# Mutating a minibinder against ribosomal-protein-alanine N-acetyltransferase

The target was ribosomal-protein-alanine N-acetyltransferase from Aquificota.

Target sequence: MGLRMAEVRDLLRVVEIEGASYSFPWSFSLFARELENPFSLFFVWEEEGEVVGYACYWLVEDEAYLANIAIDPSWRKRGLGRRLLEDSLERVRKMGAGEVVLEVRRGNRVALSLYRSVGFKVVGRRPRHYEDGEDAWVMRLKFQEVEDDGAGDYREAYGNSRGV

Starting binder: RRKLNLERALLEPFLSFFYEHFRKDMKGMSEEEGERLRQRVLAQHRERFEENLGGDPTEEEERILQRVLAFLRSVLEAAFRQAQAE

The predicted pose of the binder on its target:
Amino acid sequence: MGLRMAEVRDLLRVVEIEGASYSFPWSFSLFARELENPFSLFFVWEEEGEVVGYACYWLVEDEAYLANIAIDPSWRKRGLGRRLLEDSLERVRKMGAGEVVLEVRRGNRVALSLYRSVGFKVVGRRPRHYEDGEDAWVMRLKFQEVEDDGAGDYREAYGNSRGV
Amino acid sequence: RRKLNLERALLEPFLSFFYEHFRKDMKGMSEEEGERLRQRVLAQHRERFEENLGGDPTEEEERILQRVLAFLRSVLEAAFRQAQAE
Repeated sequence: MGLRMAEVRDLLRVVEIEGASYSFPWSFSLFARELENPFSLFFVWEEEGEVVGYACYWLVEDEAYLANIAIDPSWRKRGLGRRLLEDSLERVRKMGAGEVVLEVRRGNRVALSLYRSVGFKVVGRRPRHYEDGEDAWVMRLKFQEVEDDGAGDYREAYGNSRGV
Repeated sequence: RRKLNLERALLEPFLSFFYEHFRKDMKGMSEEEGERLRQRVLAQHRERFEENLGGDPTEEEERILQRVLAFLRSVLEAAFRQAQAE
């Protein structure tokens, strides 16, 4: 099924995935607020009729921030993380974003590799950004006017701007 | 038709992103330029709000929208003042 906008009915599943993915998960109420925030682009990913992932962006004017992204751990290593990231980035671009910024744990090599492979570049560092004192890399993707990058990358992806 | 509780929609991390997005480019802006920007941003928010509703707001939705717009305006004014002080 693929990418679609999140709805209230998705929240329990999203919270389950979030709790399985992060040491300091967003709460149910935080996800519920994202559904009500008109600056938020909150997507879910469906496979075989089941929500198995989500991504949440904030888009203000032409700048987007990837605030949260995850795939259910039991569905990982199937390329769904990359597909979710690629499709959500394209959706956000079509909605007017000229760039996307994210923050990722300095030690999260899998996520760093994925983000680089879709065009993100490190542009900064936030010391002691995460709850356990780990630094974050700040990464940015600038969309190009000429789009012709039909590269398929089937590597699975984990992690997100929240440090996993 | 989606109903929104806009007073609860504005999370602290989002507000930090929103504030910093505008503040970083406001240094040296005149009072007139700052007001034009605020009006433009608030108009864009109203447009997104109406799109999310799928139609014109009810009277209740309009009252909520006006309170959220007033709050977002205050955030933009704070960003403007901070940028001039830097």

All structures and changes in binding described here came from computation rather than measurement.

## F17W+N52M

The F17W+N52M variant was predicted to bind far less tightly than the starting design, which served as the reference. Binder F17, in helix 1, had rested against target W58, V60, E63 and Y65, while N52, in helix 2, only grazed target P38. The variant could not be placed reliably, so contacts offered no explanation, and neither mutation could be blamed individually.

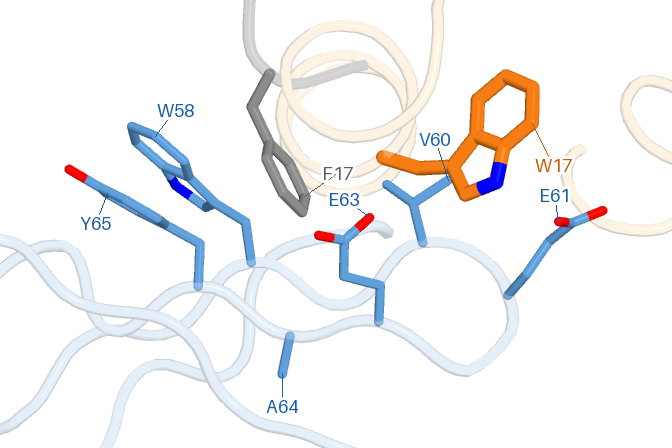
F17W overlaid on the reference pose near target W58, V60, E63 and Y65, with the old side chain gray, the new one orange and target residues blue. Only one of the repeated predictions is pictured each time, with dashes for its possible hydrogen bonds; a bond that most other predictions lack is treated as absent in the text.

## R2I+F18N

With R2I+F18N, predicted binding fell sharply. Binder R2, in a loop, had hydrogen-bonded to the backbone of target L35, and F18, in helix 1, had covered target F39 and V60. No dependable pose emerged. Isoleucine lacks hydrogen-bonding side-chain groups and asparagine is a poor match for a nonpolar patch, so either could have contributed.

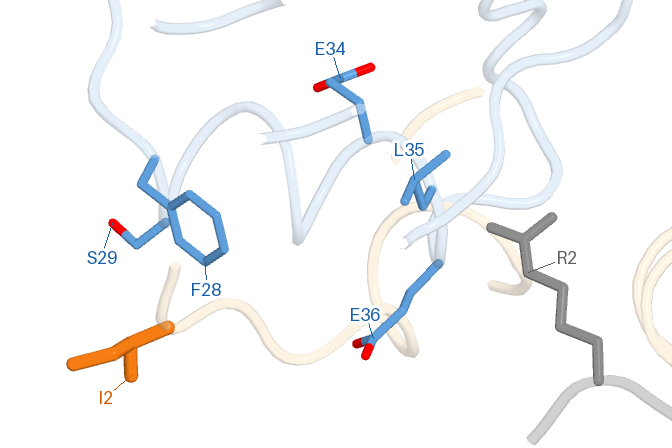
R2I overlaid on the reference pose beside target E34, L35 and E36.

## L72W

L72W was assessed as probably a worse binder. The leucine, in binder helix 3, had made only glancing contact with target F39. A bulky indole may have been hard to accommodate there, although the variant's placement was too uncertain to show this. The starting design remained the reference.

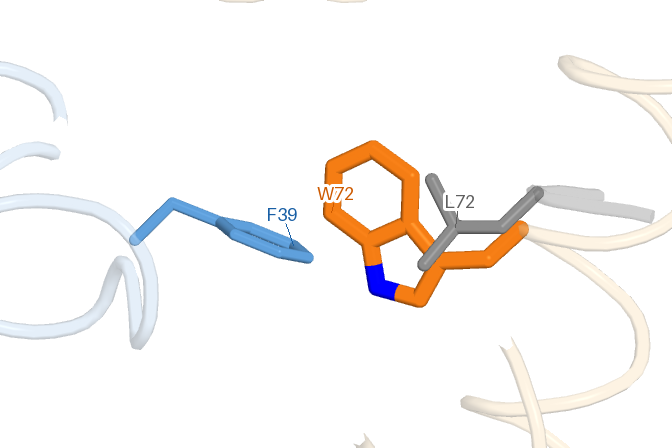
L72W beside target F39.

## F17W+F18L

The complex with F17W+F18L was predicted to be far tighter than the reference complex. Binder W17 retained target W58, V60 and Y65 but no longer lay against E63, and the smaller L18 kept target V60 while leaving F39. Binder V41, in helix 2, gained packing against target F39 and V60.

The broader ring and rearranged nonpolar packing may have outweighed some apparent costs: binder H21 lost its contact with target V60 and its hydrogen bonds to E61 and E63, and binder K24 approached the similarly charged target R126. The gain belonged to the pair, and both mutations entered the reference.

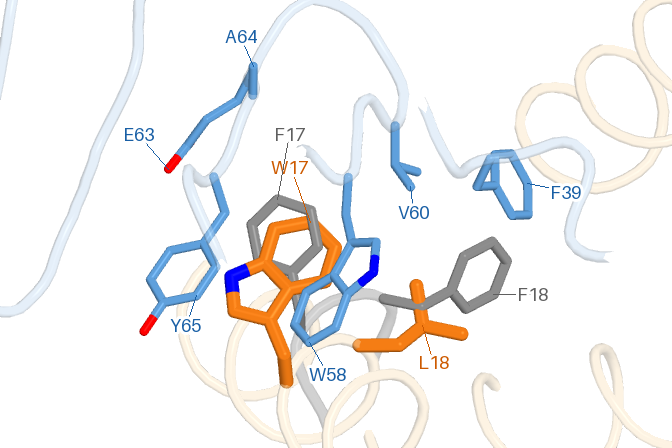
F17W+F18L among target F39, W58, V60 and Y65.

## F14I+V41I

Modelled binding dropped steeply with F14I+V41I. Binder F14, in helix 1, had nestled against target N37, F39 and W58, and V41 against target F39, V60 and E61. The variant had no trustworthy pose. Removing a ring from between aromatic neighbours could have been costly, as could adding bulk at an already packed valine.

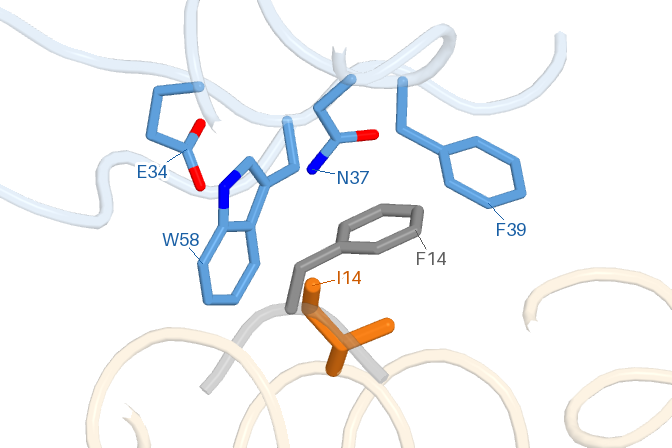
F14I near target N37, F39 and W58.

## W17I+H21K

The prediction for W17I+H21K was a much worse binder. I17 kept target W58 and Y65 but lost V60. Further along helix 1, H21 had leaned on target E63, whereas K21 formed a salt bridge with it and reached V60 and Y65. The binder shifted, its L72 meeting target F39 and its V41 leaving target V60. The new salt bridge apparently could not make up for the altered packing.

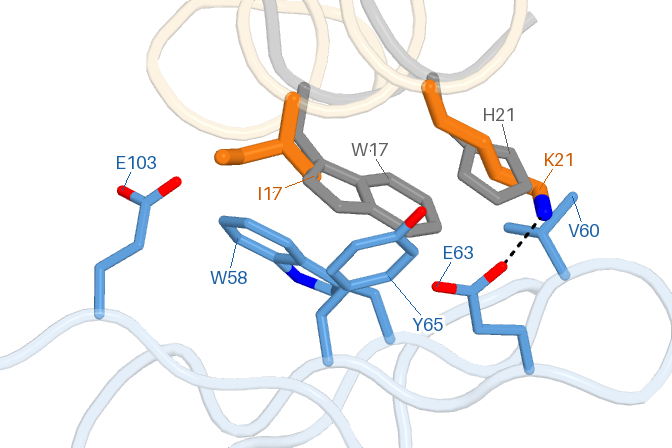
W17I+H21K with target W58, V60, E63 and Y65.

## F14Y+Q44L

The F14Y+Q44L variant was computed to hold the target far less tightly than the reference did. Tyrosine added a hydroxyl to the ring that had contacted target N37, F39 and W58. Binder Q44, in helix 2, had touched target F39 and V60 and hydrogen-bonded to the E61 backbone, a bond leucine's side chain cannot make. Without a reliable pose, both remained plausible causes.

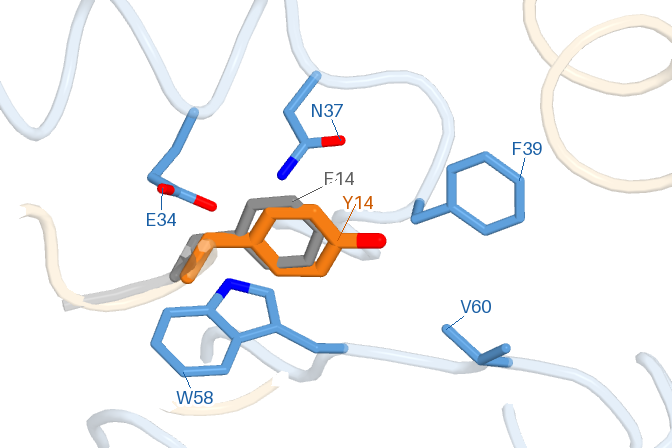
F14Y near target N37, F39, W58 and V60.

## E12V+F22R

Expected binding went down a long way with E12V+F22R, both in helix 1. Binder E12 had formed a salt bridge with target R33, and F22 had rested on target V60. The pair thus removed a paired charge and introduced another beside a nonpolar residue. Either might have hurt, but the variant's position was unresolved.

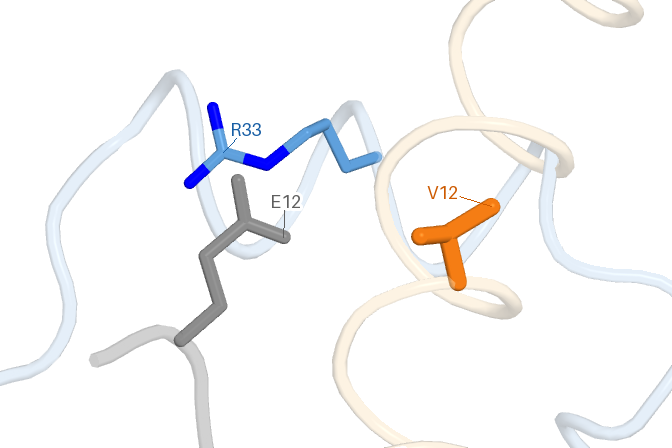
E12V overlaid on the reference pose beside target R33.

## N52M

On its own, N52M was rated as probably a far worse binder. The asparagine had merely brushed target P38, and the variant could not be positioned with confidence, so the contacts did not explain the loss. The result suggested that methionine might also have contributed to the decline with F17W+N52M.

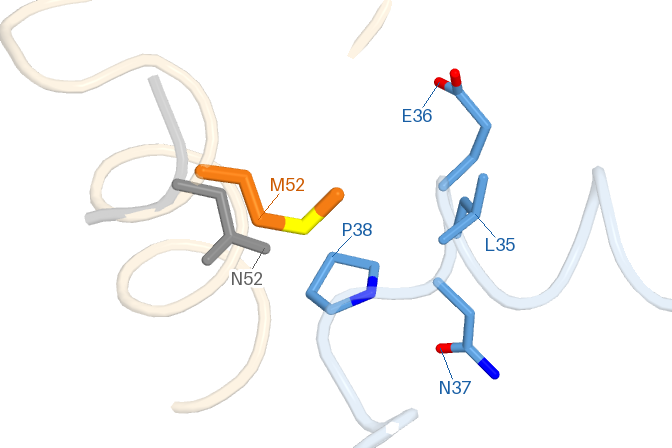
N52M overlaid on the reference pose near target E36, N37 and P38.

## W17N+Q44S

The complex with W17N+Q44S was predicted to be much weaker than the reference complex. Asparagine offered little to replace the indole surface that had met target W58, V60 and Y65. Serine was probably too short to reproduce binder Q44's hydrogen bond to the target E61 backbone. No settled pose was available to check either inference.

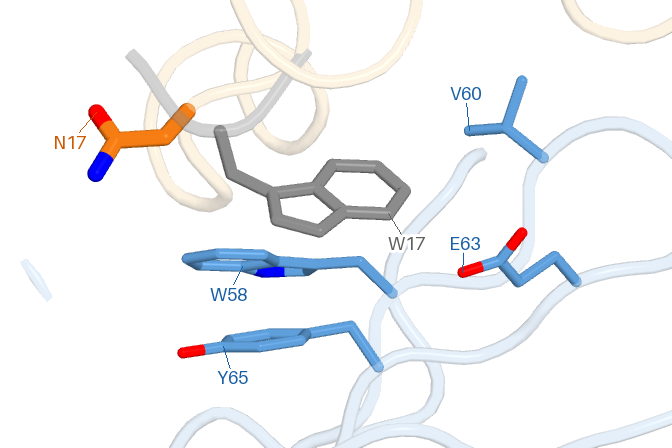
W17N overlaid on the reference pose near target W58, V60 and Y65.

## D25K

With D25K, predicted binding went up. The aspartate, in binder helix 1, had placed a negative charge near target E63, and lysine turned that likely repulsion into a salt bridge. Binder H21 also regained its hydrogen bond to target E63 and binder R40 settled against target E61, although binder L18 lost target V60. Matching the charge of this acidic loop was the simplest explanation, and D25K was carried forward.

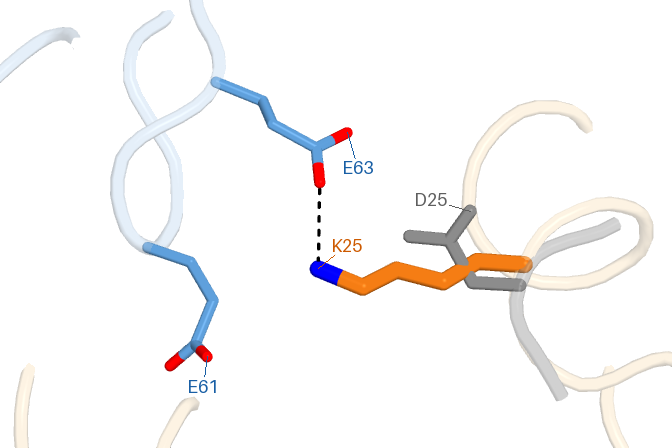
D25K beside target E61 and E63.

## W17M+R40N

W17M+R40N came out as probably a much poorer binder. M17 held target W58 and Y65 but, like isoleucine before it, missed V60. In helix 2, R40 had formed a salt bridge with target E61, which N40 scarcely reached. Binder H21 and L37 also lost packing on target E63 and E61, respectively. A new bridge from binder K25 to target E61 and the return of binder L18 to target V60 seemed insufficient compensation.

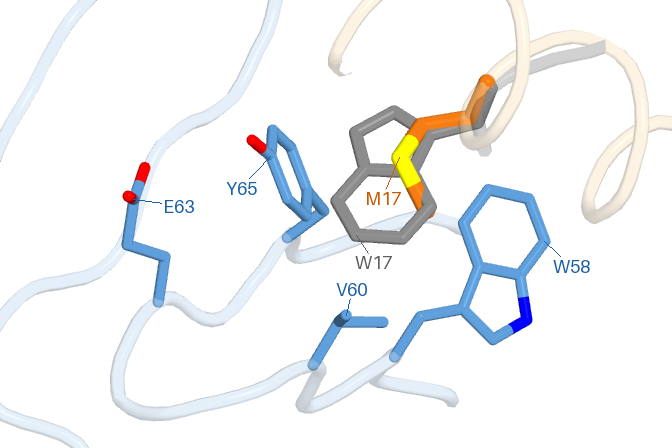
W17M among target W58, V60, E63 and Y65.

## R48I

The R48I variant was predicted to bind about as tightly as the reference. In binder helix 2, isoleucine preserved contact with target P38 but gave up arginine's packing and backbone hydrogen bond at target L59. Target E61 gained a salt bridge with binder K25 while losing packing from binder L37, R40 and V41. These changes may have cancelled out, or the hydrogen bond may have mattered little. The reference kept R48.

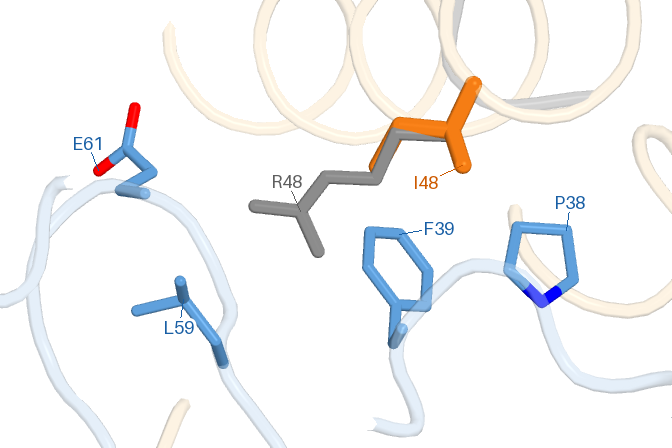
R48I near target P38, F39, L59 and E61.

## V41E+L72Q

Computed binding fell heavily with V41E+L72Q. Binder V41 had sat against target F39, V60 and E61, so glutamate would probably have faced both nonpolar surroundings and a like charge. L72 had only skimmed target F39, though glutamine might have disturbed the binder's own helix packing. The variant gave no reliable pose, and the two effects could not be separated.

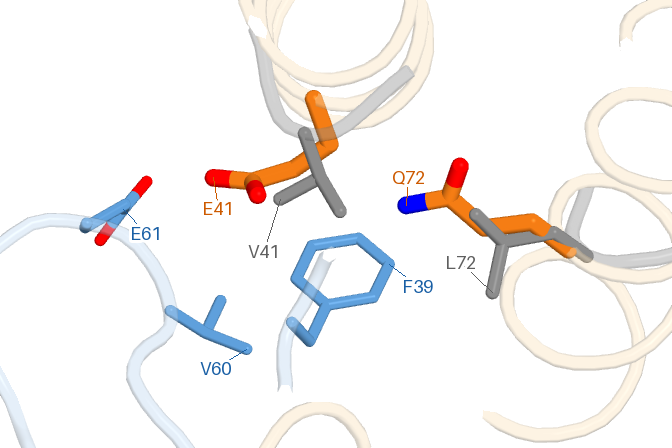
V41E+L72Q with target F39, V60 and E61.

## W17F+H21N

W17F+H21N was judged likely to be a worse binder. F17 retained target W58 and Y65 but lost V60, which binder L18 picked up. N21 hardly reached target E63, giving up histidine's packing and hydrogen bond. The decline was milder than in the variants carrying I17, N17 or M17, consistent with a preference for an aromatic ring, although the accompanying mutations differed.

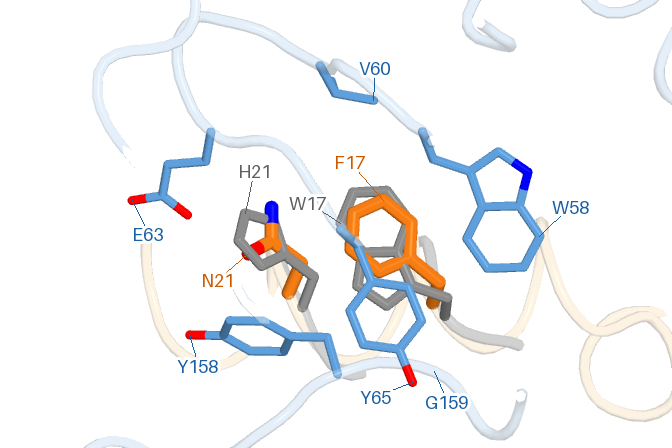
W17F+H21N near target W58, V60, E63 and Y65.

## F14Y+R40F

The modelled complex with F14Y+R40F was far weaker than the reference complex. Y14 kept target N37, F39 and W58 and added V60, while F40 lay against target E61 without arginine's salt bridge. The pose shifted, breaking binder E12's bridge to target R33 and binder H21's hydrogen bond to target E63. Fresh contacts, including binder L18 and H45 on target V60, apparently did not offset the losses. Both Y14 variants had fared badly, but neither isolated the tyrosine.

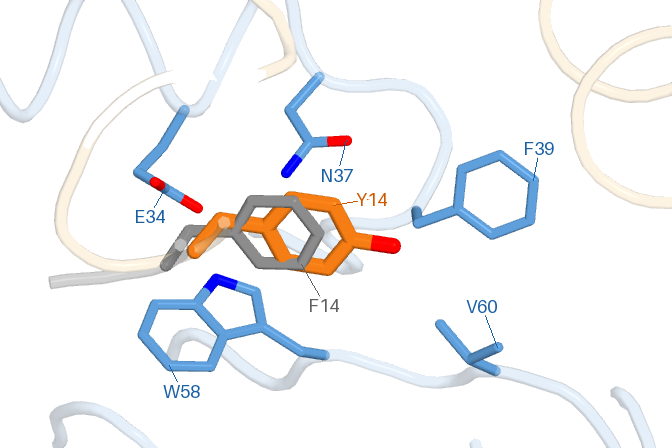
F14Y among target E34, N37, F39, W58 and V60.

## L11S+N52M

Predicted binding rose with L11S+N52M. Binder L11, in a loop, had lacked a stable target contact, whereas S11 lightly touched target L30, R33 and E34. M52 spread across target E36, N37 and P38, where asparagine had only grazed P38. Binder R2 gained a hydrogen bond to the target L35 backbone, the backbone of binder N5 bonded to target E36, and binder L6 met target P38. In exchange, binder E12 lost its bridge to target R33, and binder P13 left target W26 and W58.

N52M alone had been strongly unfavorable, so serine may have let the loop settle in a way that accommodated methionine. However, the reference had also acquired D25K in between, and L11S was never tried alone. Both mutations were kept.

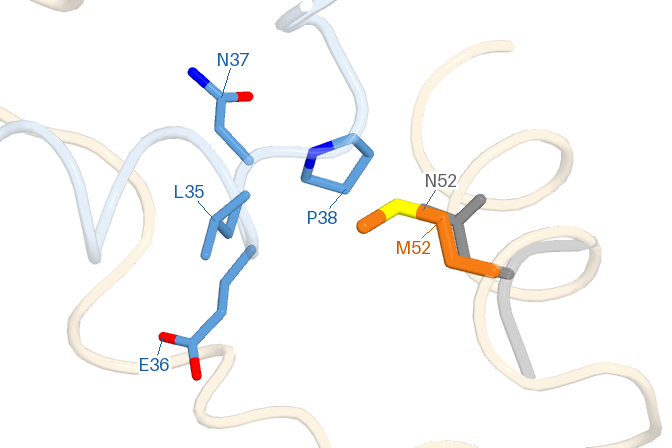
N52M beside target L35, E36, N37 and P38.

## F22M+F49V

F22M+F49V was assessed as probably a better binder. M22 made only faint contact with target V60, where phenylalanine had packed, while V49, in helix 2, sat against target P38, which F49 had hardly touched. Binder Q44 gained a hydrogen bond to the target L59 backbone, although binder L6, A9 and F14 lost contact with target P38, N37 and V60, respectively. The smaller side chains may together have let helix 2 seat more favorably. The pair joined the reference.

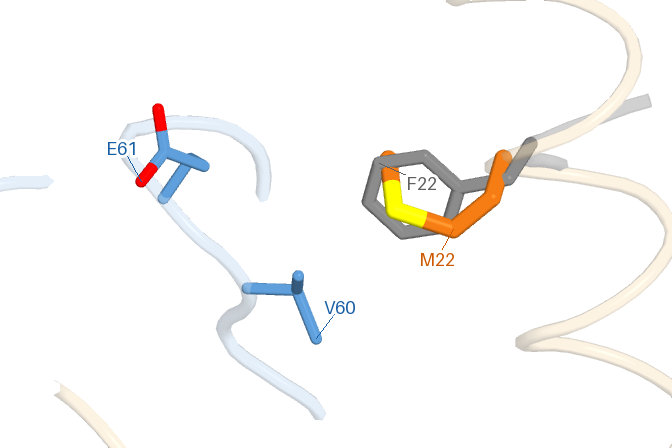
F22M beside target V60 and E61.

## The final design and what the target favored

The best design combined L11S+F17W+F18L+F22M+D25K+F49V+N52M. It had a confidently modelled interface and was predicted to bind far more tightly than the start.

Final binder: RRKLNLERALSEPFLSWLYEHMRKKMKGMSEEEGERLRQRVLAQHRERVEEMLGGDPTEEEERILQRVLAFLRSVLEAAFRQAQAE

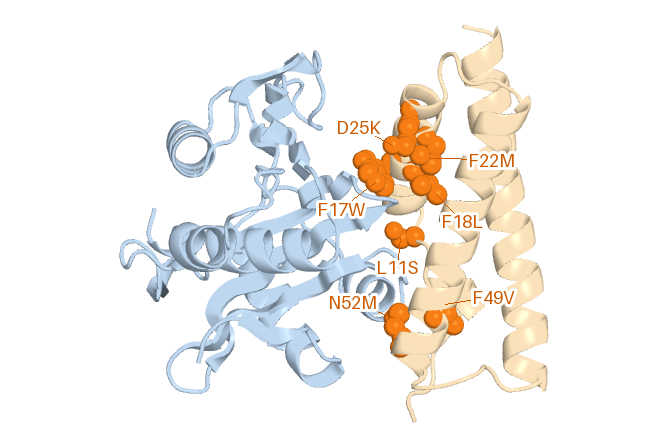
The whole final complex, with the target pale blue, the binder pale orange and side chains that differ from the start as orange spheres.

The predictions favored nonpolar coverage of target F39, W58, V60 and Y65. Binder F14 and W17 supplied the aromatic rings, supported by the smaller L18, V41 and L72. Extra bulk was no general advantage: L72W lowered predicted binding, and phenylalanines at 18, 22 and 49 gave way to smaller residues within favorable pairs.

Around acidic target E61 and E63, the models favored positive charges and hydrogen-bond donors: binder K25 and R40 formed salt bridges, H21 bonded to target E63, and Q44 engaged the target backbone. Only K25 had its benefit isolated. Along target L35 to P38, the binder's opening loop provided hydrogen bonds, while binder H45, R48, V49 and M52 surrounded the proline. Position 48 tolerated isoleucine, and M52 was favored only with S11 and K25 present.

The changes to avoid, inferred mostly from paired mutations, were shrinking binder W17, replacing F14, removing the charge at 40, and putting strongly polar or charged side chains at 18, 22 or 41. Near target E63, the predictions favored a basic side chain over an acidic one.